# Tuning an antibody against a bacterial monooxygenase

A phenylalanine on one strand of the antibiotic biosynthesis monooxygenase from Pseudomonadota offered an antibody two things to hold: a ring to lean on and a backbone to hydrogen-bond with. Beside it ran a helical surface that mixed small alanines with long, charged side chains. Together they made up most of the site for a designed antibody Fv, the paired variable domains of a heavy and a light chain.

Target sequence: MVIEITNYYALPGQFEAVLAQREHASQVRAELGLPAGRIFRKLEGAGPDVRWECYFENRAAYEADLARRNNSAEFRAARECMHTLLERFERHLQTEADTSRIVADPLRNC

Starting design: VH: DVQLKQSGPGLVQPSQSLSITCTVSGFSLTSNYVHWVRQSPGKGLEWLGVIVPNGGAFYNAAFISRLTISKDNSKSQVFFKMNSLQANDTGIYYCGRMAITTGLDYWGQGTSVTVSS VL: DIQMTQTTSSLSASLGDRVTISCRASQDIFGDLNWYQQKPDGTVKLLIYYTNNLQSGVPSRFSGSGSGTDYSLTISNLEQEDIATYFCQQMFNRPYTFGGGTKLEIK

Predicted starting complex, target first:
Amino acid sequence: MVIEITNYYALPGQFEAVLAQREHASQVRAELGLPAGRIFRKLEGAGPDVRWECYFENRAAYEADLARRNNSAEFRAARECMHTLLERFERHLQTEADTSRIVADPLRNC
Amino acid sequence: DVQLKQSGPGLVQPSQSLSITCTVSGFSLTSNYVHWVRQSPGKGLEWLGVIVPNGGAFYNAAFISRLTISKDNSKSQVFFKMNSLQANDTGIYYCGRMAITTGLDYWGQGTSVTVSS
Amino acid sequence: DIQMTQTTSSLSASLGDRVTISCRASQDIFGDLNWYQQKPDGTVKLLIYYTNNLQSGVPSRFSGSGSGTDYSLTISNLEQEDIATYFCQQMFNRPYTFGGGTKLEIK
Repeated sequence: MVIEITNYYALPGQFEAVLAQREHASQVRAELGLPAGRIFRKLEGAGPDVRWECYFENRAAYEADLARRNNSAEFRAARECMHTLLERFERHLQTEADTSRIVADPLRNC
Repeated sequence: DVQLKQSGPGLVQPSQSLSITCTVSGFSLTSNYVHWVRQSPGKGLEWLGVIVPNGGAFYNAAFISRLTISKDNSKSQVFFKMNSLQANDTGIYYCGRMAITTGLDYWGQGTSVTVSS
Repeated sequence: DIQMTQTTSSLSASLGDRVTISCRASQDIFGDLNWYQQKPDGTVKLLIYYTNNLQSGVPSRFSGSGSGTDYSLTISNLEQEDIATYFCQQMFNRPYTFGGGTKLEIK
């Protein structure tokens, strides 16, 4: 299980434009036969204004998705438009941690 | 058909300003990006900034205090101005077009800038 | 800032050879990497965008590959006109940094 996370930090006054552009990017993904993912908006706190998450079965499924979107002129255009709305952009790739084997004495590591 | 032609001074005194005009043809500044890149012996190729279709500009943080990029869409001109030049600003300065879906596919001829004592 | 490293600054090869030029990013750039050719007269040409997309008008003997932090430009069947310096550039995040370049010479 692999999750891709993108965090969007809007330029002043651009929050709704970023959200609309992320929705458009998910529409382009659907047209390519790719999972649309989930879009989140900031409720409160210092985190990103908009966040997108998408789950993949494994690393290979993620890499195939990345290759397909990277070879799409429509997706590249959507991403370029997004970057004009942002102060900051982050992308993270993570996997679910296996917590079943965590050592029971965490205070020894402090 | 796509062309970027650069003009501006080649020799600059220390602490003075550099101004370069990039005149474009074969594309509209209202639908294309223009990037600025310099090449120097000490630092190779450096990205300096970009002006985007809606007129906003984004800068490399190392230059933001002394660099201004602007444009006049009706004249098809992009303006580059950098203040307080020093010897290590010597190099060749390029403007480059980015279409919305590619990298910098067309480059100006370059402006050779020498900062001398 | 994302640092781009081309560890080979100069490379010599024979006509007809297959040449591979490497580029490494200081962090994952998710395939957002371009290759440029600078001729000895200073003219710069986009060869490849987004890892492996060949720019219009570029000969098919040029190809790109890579993922994550490691990327390569390959020139098959090297020709005299391929004498140039080759630069990679990431466009994942601003500032859009370049590698130090690899100068290709024909021996």

All structures and effects below were predicted by computer and judged at the interface, not measured. Residues are numbered sequentially along each chain rather than by an antibody scheme, and the antibody's are marked heavy or light.

## Trial 1: heavy Thr101 to Ser

Heavy Thr101, in the CDR-H3 loop, rested on the target's Ala73 and made a backbone hydrogen bond to its Arg76. With serine there, the design was predicted to bind more tightly and became the best design so far.

The serine lay against target Arg76. Serine is threonine minus a methyl group, so the smaller residue may have fitted more easily beside the helix.

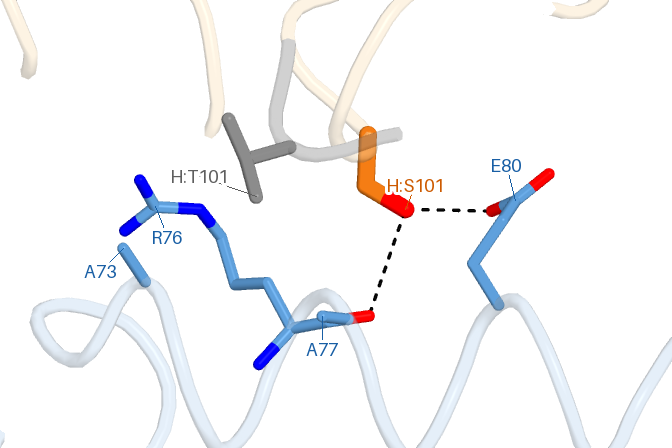
Heavy Thr101 to Ser, with the old side chain in gray, the new one in orange, and target Ala73, Arg76, Ala77 and Glu80 in blue. In every panel, a dashed line is a polar contact in that particular model; the discussion ignores those that don't recur across predictions.

## Trial 2: light Asn93 to Ile

In CDR-L3, light Asn93 formed a hydrogen bond with the backbone of target Phe89. The isoleucine variant ranked far lower and was dropped.

Isoleucine only grazed Phe89. Its hydrocarbon side chain cannot hydrogen-bond, so the loop probably lost a tie to the target's strand.

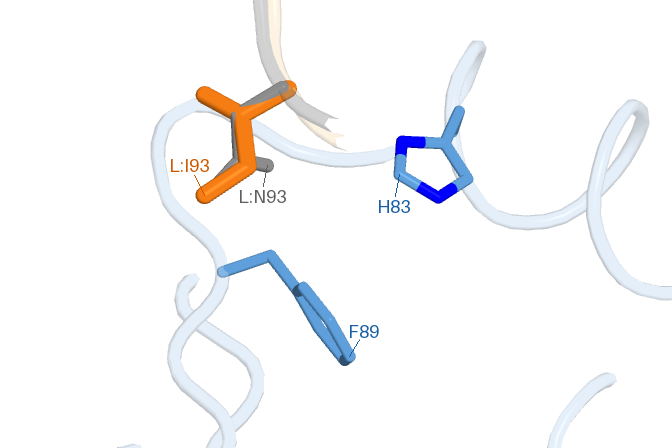
Light Asn93 to Ile, beside target His83 and Phe89.

## Trial 3: heavy Ser101 to Tyr

Heavy Ser101, which sat against target Arg76, was next exchanged for tyrosine. This mutation was expected to hurt badly, and serine stayed.

The tyrosine touched target Ala73 and Ala77 instead. A large ring may have held CDR-H3 too far from the helix, at a cost that those contacts could not repay.

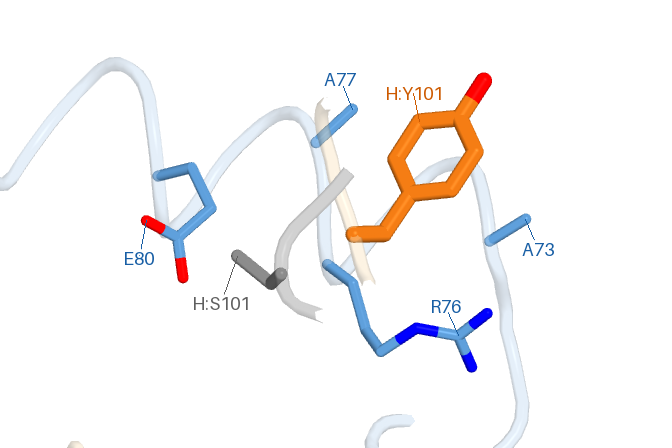
Heavy Ser101 to Tyr, with target Ala73, Arg76, Ala77 and Glu80.

## Trial 4: heavy Phe58 to Gly

The ring of heavy Phe58, in CDR-H2, lay across target Leu11 and Thr84. The glycine version was predicted to bind much more weakly and was set aside.

The antibody could no longer be placed reliably on the target, so there were no contacts to interpret. Glycine has no side chain, and it plausibly removed a nonpolar support while loosening the backbone.

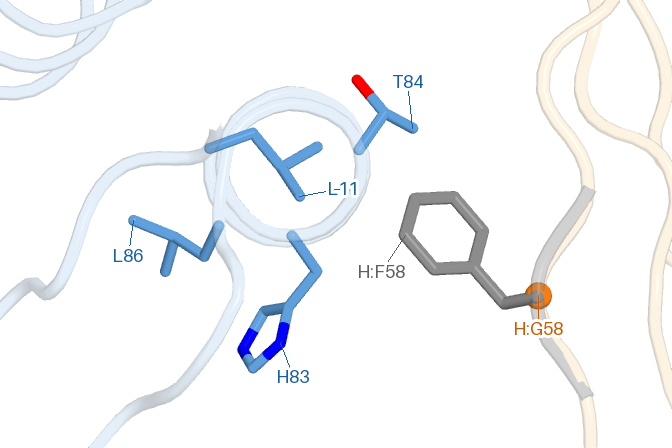
Heavy Phe58 to Gly, with the variant overlaid on the earlier design's pose near target Leu11, His83, Thr84 and Leu86.

## Trial 5: heavy Val52 to Pro and light Phe92 to Pro

Heavy Val52 in CDR-H2 touched target Thr84, while light Phe92 in CDR-L3 leaned on target Phe89 and Arg91. Making both proline was predicted to be very harmful, and neither mutation was kept.

No trustworthy binding arrangement emerged. Proline could have distorted either loop, and an aromatic ring was gone too, but the blame could not be divided between the mutations.

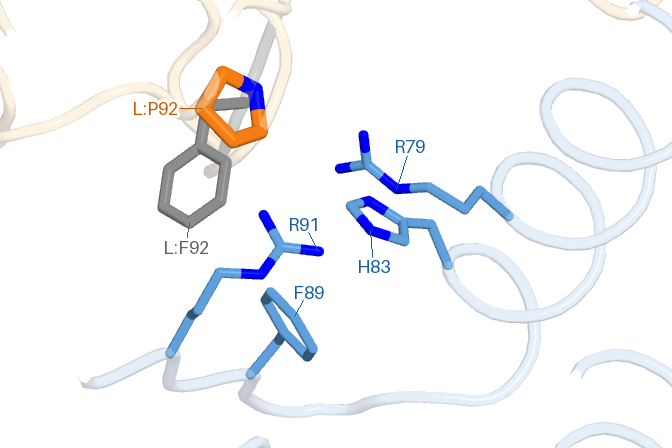
Light Phe92 to Pro, with target Arg79, His83, Phe89 and Arg91.

## Trial 6: heavy Tyr33 to Lys

Heavy Tyr33, in CDR-H1, also pressed against target Thr84. With lysine in its place, the design ranked far lower, so tyrosine remained.

The modelled complex was too uncertain to show what the lysine did. A flexible, charged chain was perhaps a poor substitute for a broad, flat ring.

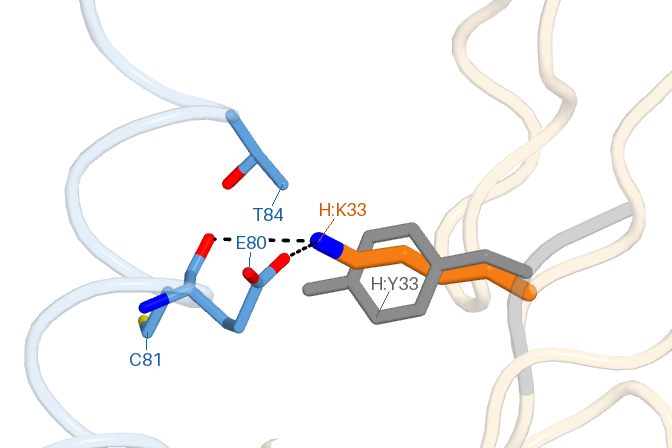
Heavy Tyr33 to Lys, near target Glu80, Cys81 and Thr84.

## Trial 7: heavy Ile100 to Pro

Back in CDR-H3, heavy Ile100 sat on target Ala77. Proline was predicted to be helpful, and it joined heavy Ser101 in the best design so far.

The proline rested on the same alanine, so the contacts alone did not explain the gain. Its ring restricts the backbone and may have steadied the loop in a suitable shape while keeping a nonpolar face toward the helix.

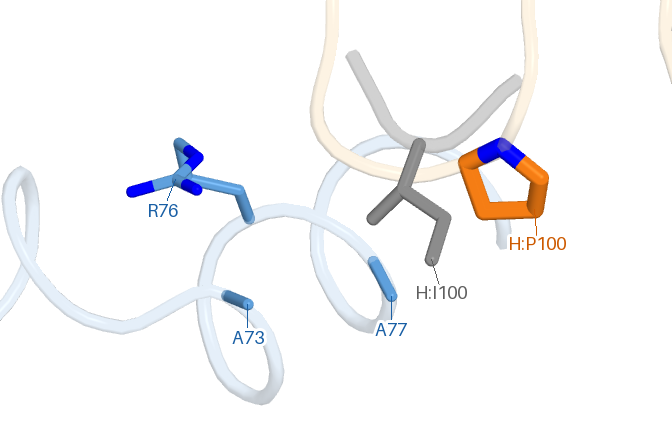
Heavy Ile100 to Pro, with target Ala73, Arg76 and Ala77.

## Trial 8: heavy Phe58 to Thr

Heavy Phe58, still spanning target Leu11 and Thr84, became threonine. The variant was predicted to bind far worse and was discarded.

Threonine lost Leu11 and only brushed target His83 and Thr84. Other contacts shifted as well: heavy Tyr33 moved from target Thr84 to Glu80, and target Arg76 left heavy Ser101 and paired with light Asp32. Together with the glycine result, this suggested that the position needed a large side chain to reach Leu11.

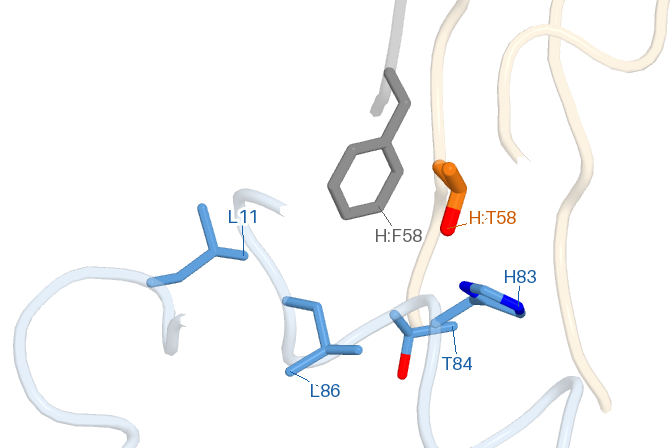
Heavy Phe58 to Thr, with target Leu11, His83, Thr84 and Leu86.

## Trial 9: light Phe92 to Leu

In the best design so far, light Phe92 nestled among target Arg79, Phe89 and Arg91, with a backbone hydrogen bond to Arg79. Leucine ranked lower and was not adopted.

It made only glancing contact with target His83, Phe89 and Arg91. Leucine is hydrophobic too, but probably lacked the reach and flat face that let a ring settle against arginines and another ring.

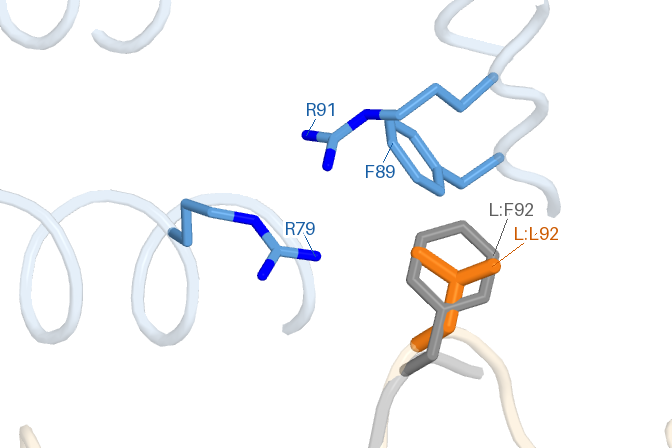
Light Phe92 to Leu, among target Arg79, Phe89 and Arg91.

## Trial 10: heavy Met98 to Asp and light Asn53 to His

Heavy Met98 in CDR-H3 lay against target Glu80, and light Asn53 in CDR-L2 skimmed target Asn70, Asn71 and Arg76. The paired mutations were expected to hurt, and both were left behind.

The histidine hydrogen-bonded to Asn71, but the aspartate put a negative charge close to the negative Glu80. Among other shifts, light Phe30 lost its backbone hydrogen bond to target Asn70. Charge repulsion was a plausible cause of the decline, although neither mutation was tested alone.

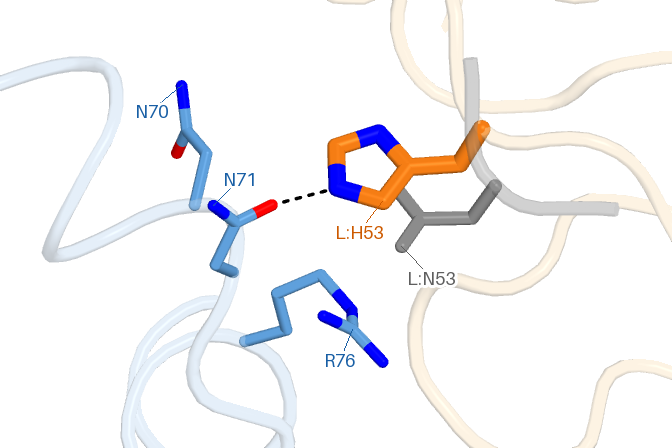
Light Asn53 to His, with target Asn70, Asn71 and Arg76.

## Trial 11: light Phe92 to Ile

Light Phe92, with its contacts to target Arg79, Phe89 and Arg91, was changed to isoleucine. Predicted binding was much weaker, so phenylalanine kept its place.

Only the contact with Phe89 survived. Isoleucine lacks a ring and, unlike leucine, branches right next to the backbone, which may have made it an even more awkward fit.

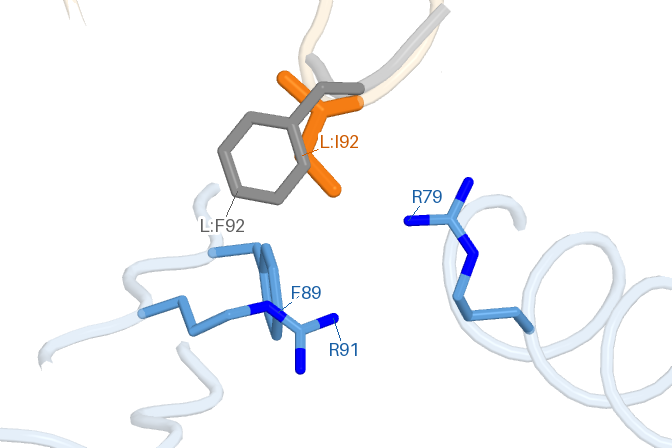
Light Phe92 to Ile, among target Arg79, Phe89 and Arg91.

## Trial 12: light Asn93 to Pro

Proline replaced light Asn93, the hydrogen-bond partner of the target's Phe89 backbone. The design ranked far lower and went no further.

Proline made no lasting contact with the target, and neighboring light Phe92 lost its backbone hydrogen bond to target Arg79. Like isoleucine, proline lacks asparagine's side-chain amide, which pointed to the bond with the strand as the feature that mattered.

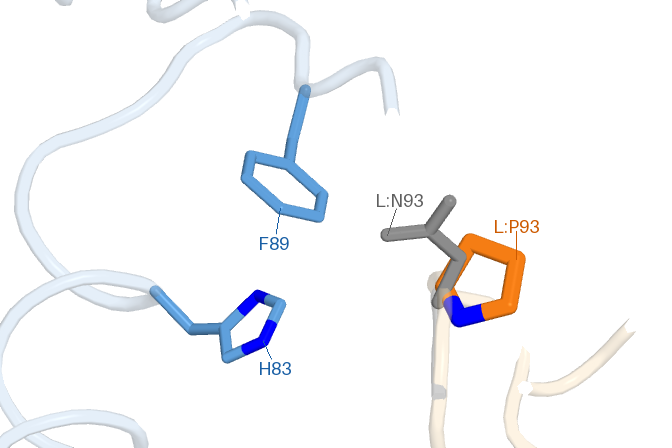
Light Asn93 to Pro, beside target His83 and Phe89.

## Trial 13: light Tyr50 to Trp

Light Tyr50, in CDR-L2, rested against target Asn70 and Arg76. With tryptophan the antibody was predicted to bind worse, and tyrosine was retained.

Tryptophan touched the same residues, leaving no clear explanation in the contacts. Its extra bulk or the missing hydroxyl could have been responsible.

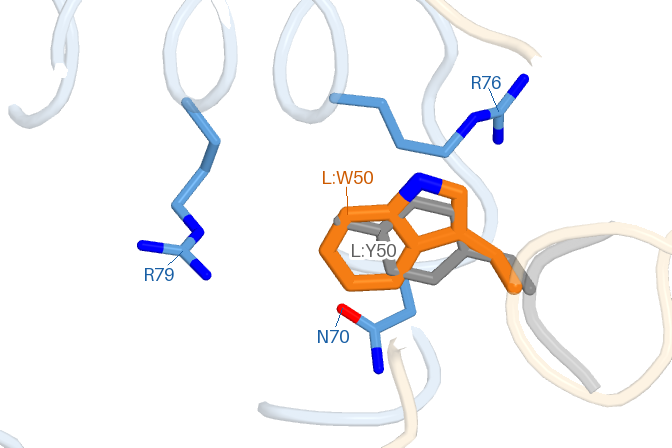
Light Tyr50 to Trp, with target Asn70, Arg76 and Arg79.

## Trial 14: heavy Ser101 to Arg

By now heavy Ser101 touched target Ala73 and Arg76 and made a backbone hydrogen bond to the latter. Arginine was predicted to be very harmful and was rejected.

It reached target Arg76, Glu80 and His83, even forming a salt bridge with Glu80. However, light Asp32 lost its salt bridge to target Arg79, and light Phe30 and Phe92 lost their backbone hydrogen bonds to target Asn70 and Arg79, respectively. Making room for a long side chain seemed to have shifted the antibody at the light chain's expense.

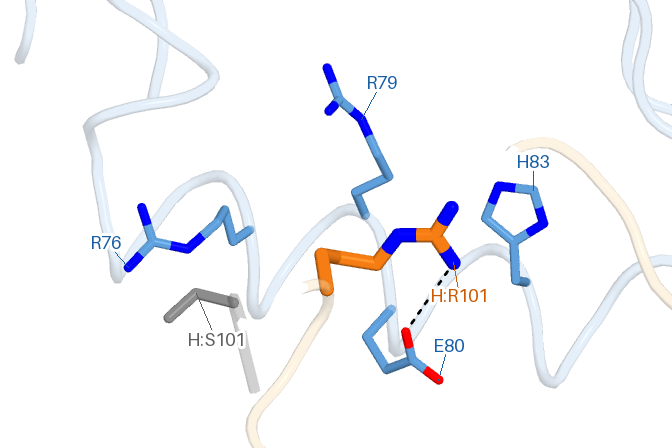
Heavy Ser101 to Arg, with the old binder overlaid on the new pose near target Arg76, Arg79, Glu80 and His83.

## Trial 15: heavy Pro100 to Glu

Heavy Pro100, seated on target Ala77, was swapped for glutamate. This variant ranked lower, and proline stayed.

Glutamate lost Ala77 and scarcely reached target Arg76, while heavy Tyr33 came away from target Thr84. A flexible, charged residue probably suited the alanine's methyl group less well than a compact, nonpolar one.

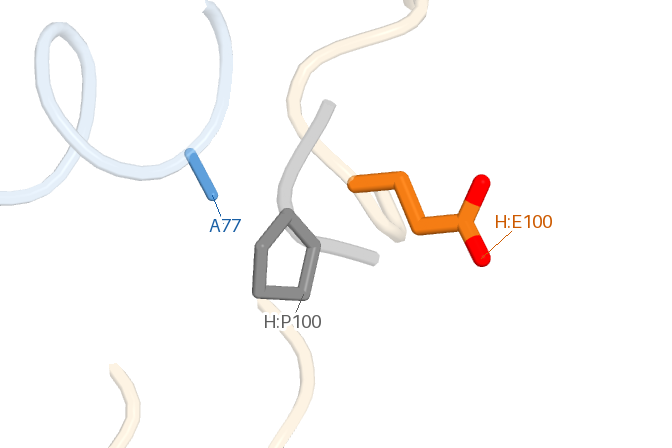
Heavy Pro100 to Glu, next to target Ala77.

## Trial 16: heavy Val52 to Asn and heavy Met98 to Lys

Heavy Val52 touched target Thr84, and heavy Met98 touched target Glu80. Changed together to asparagine and lysine, they were expected to help, and both mutations entered the best design so far.

Asparagine kept the contact with Thr84. Lysine lay against Glu80 as methionine had but added a salt bridge, and heavy Tyr33 also gained contact with Glu80. Charge pairing was an attractive explanation, consistent with the aspartate in trial 10, but neither mutation's share was isolated.

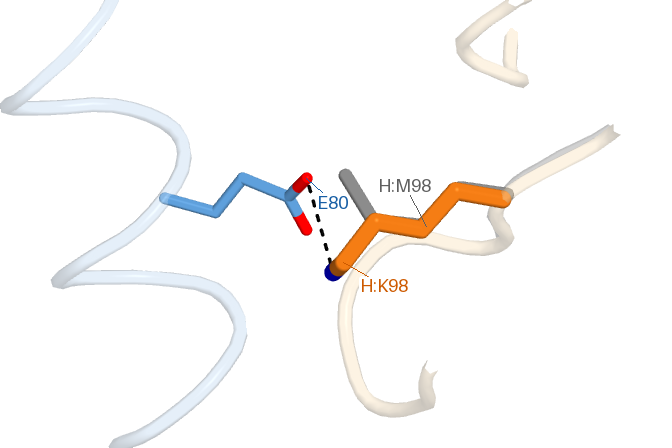
Heavy Met98 to Lys, next to target Glu80.

## Trial 17: light Arg94 to Pro

From CDR-L3, light Arg94 hydrogen-bonded to the backbone of target His83 and Leu86. The proline variant was predicted to bind far more weakly and was not kept.

Its position on the target could not be settled. Proline cannot reproduce arginine's hydrogen bonds, and it may also have bent the loop.

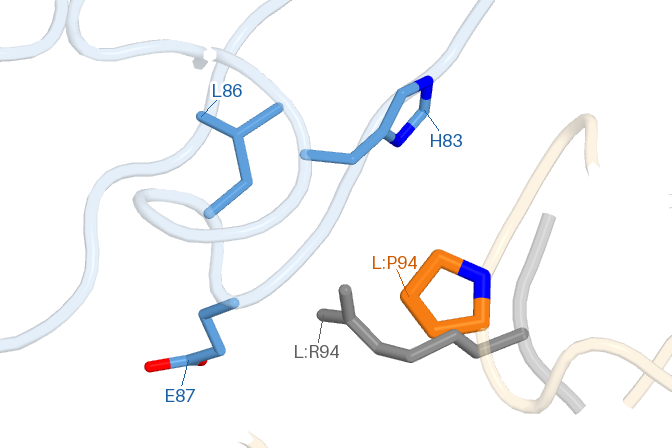
Light Arg94 to Pro, with target His83, Leu86 and Glu87.

## The final design

The best design overall came from trial 16. It carried four heavy-chain mutations: Val52 to Asn, Met98 to Lys, Ile100 to Pro and Thr101 to Ser. It ranked far higher than the starting design, and its interface was predicted with confidence.

Final design: VH: DVQLKQSGPGLVQPSQSLSITCTVSGFSLTSNYVHWVRQSPGKGLEWLGVINPNGGAFYNAAFISRLTISKDNSKSQVFFKMNSLQANDTGIYYCGRKAPSTGLDYWGQGTSVTVSS VL: DIQMTQTTSSLSASLGDRVTISCRASQDIFGDLNWYQQKPDGTVKLLIYYTNNLQSGVPSRFSGSGSGTDYSLTISNLEQEDIATYFCQQMFNRPYTFGGGTKLEIK

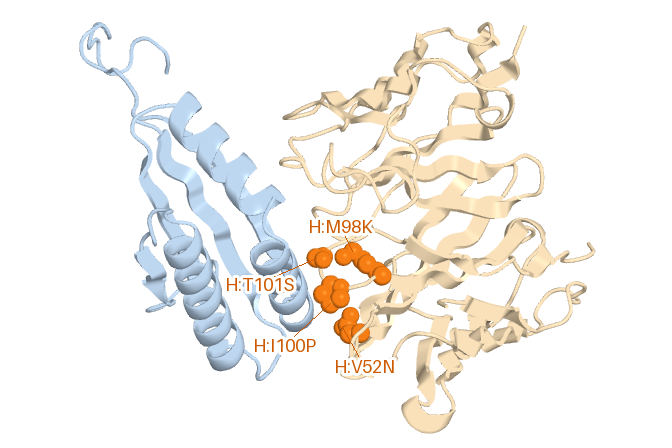
The whole final complex, with the target in pale blue, the binder in pale orange, and side chains that differ from the start as orange spheres.

## What this target wants from a binder

Against the target's Ala73, Arg76 and Ala77, the predictions favored a compact CDR-H3, with rigid, nonpolar proline at heavy 100 and small serine at heavy 101. They also favored a positive lysine at heavy 98 facing target Glu80, though only as tested alongside asparagine at heavy 52.

Elsewhere they favored keeping the aromatic rings: heavy Tyr33 and Phe58 around target Thr84, light Tyr50 on target Asn70 and Arg76, and light Phe92 on target Phe89 and Arg91. Light Asn93 and Arg94 appeared to need side chains that can hydrogen-bond to the target's backbone. Light Phe30 on target Leu66 and Arg91, and light Asp32 paired with target Arg79, also supported the modelled interface but were never varied.

The predictions argued against bulk at heavy 101, acidic residues at heavy 100 and probably heavy 98, and replacing those rings with nonaromatic side chains or, at light 50, a larger ring. Proline was favored only at heavy 100, and every variant that introduced it into CDR-L3 ranked far lower.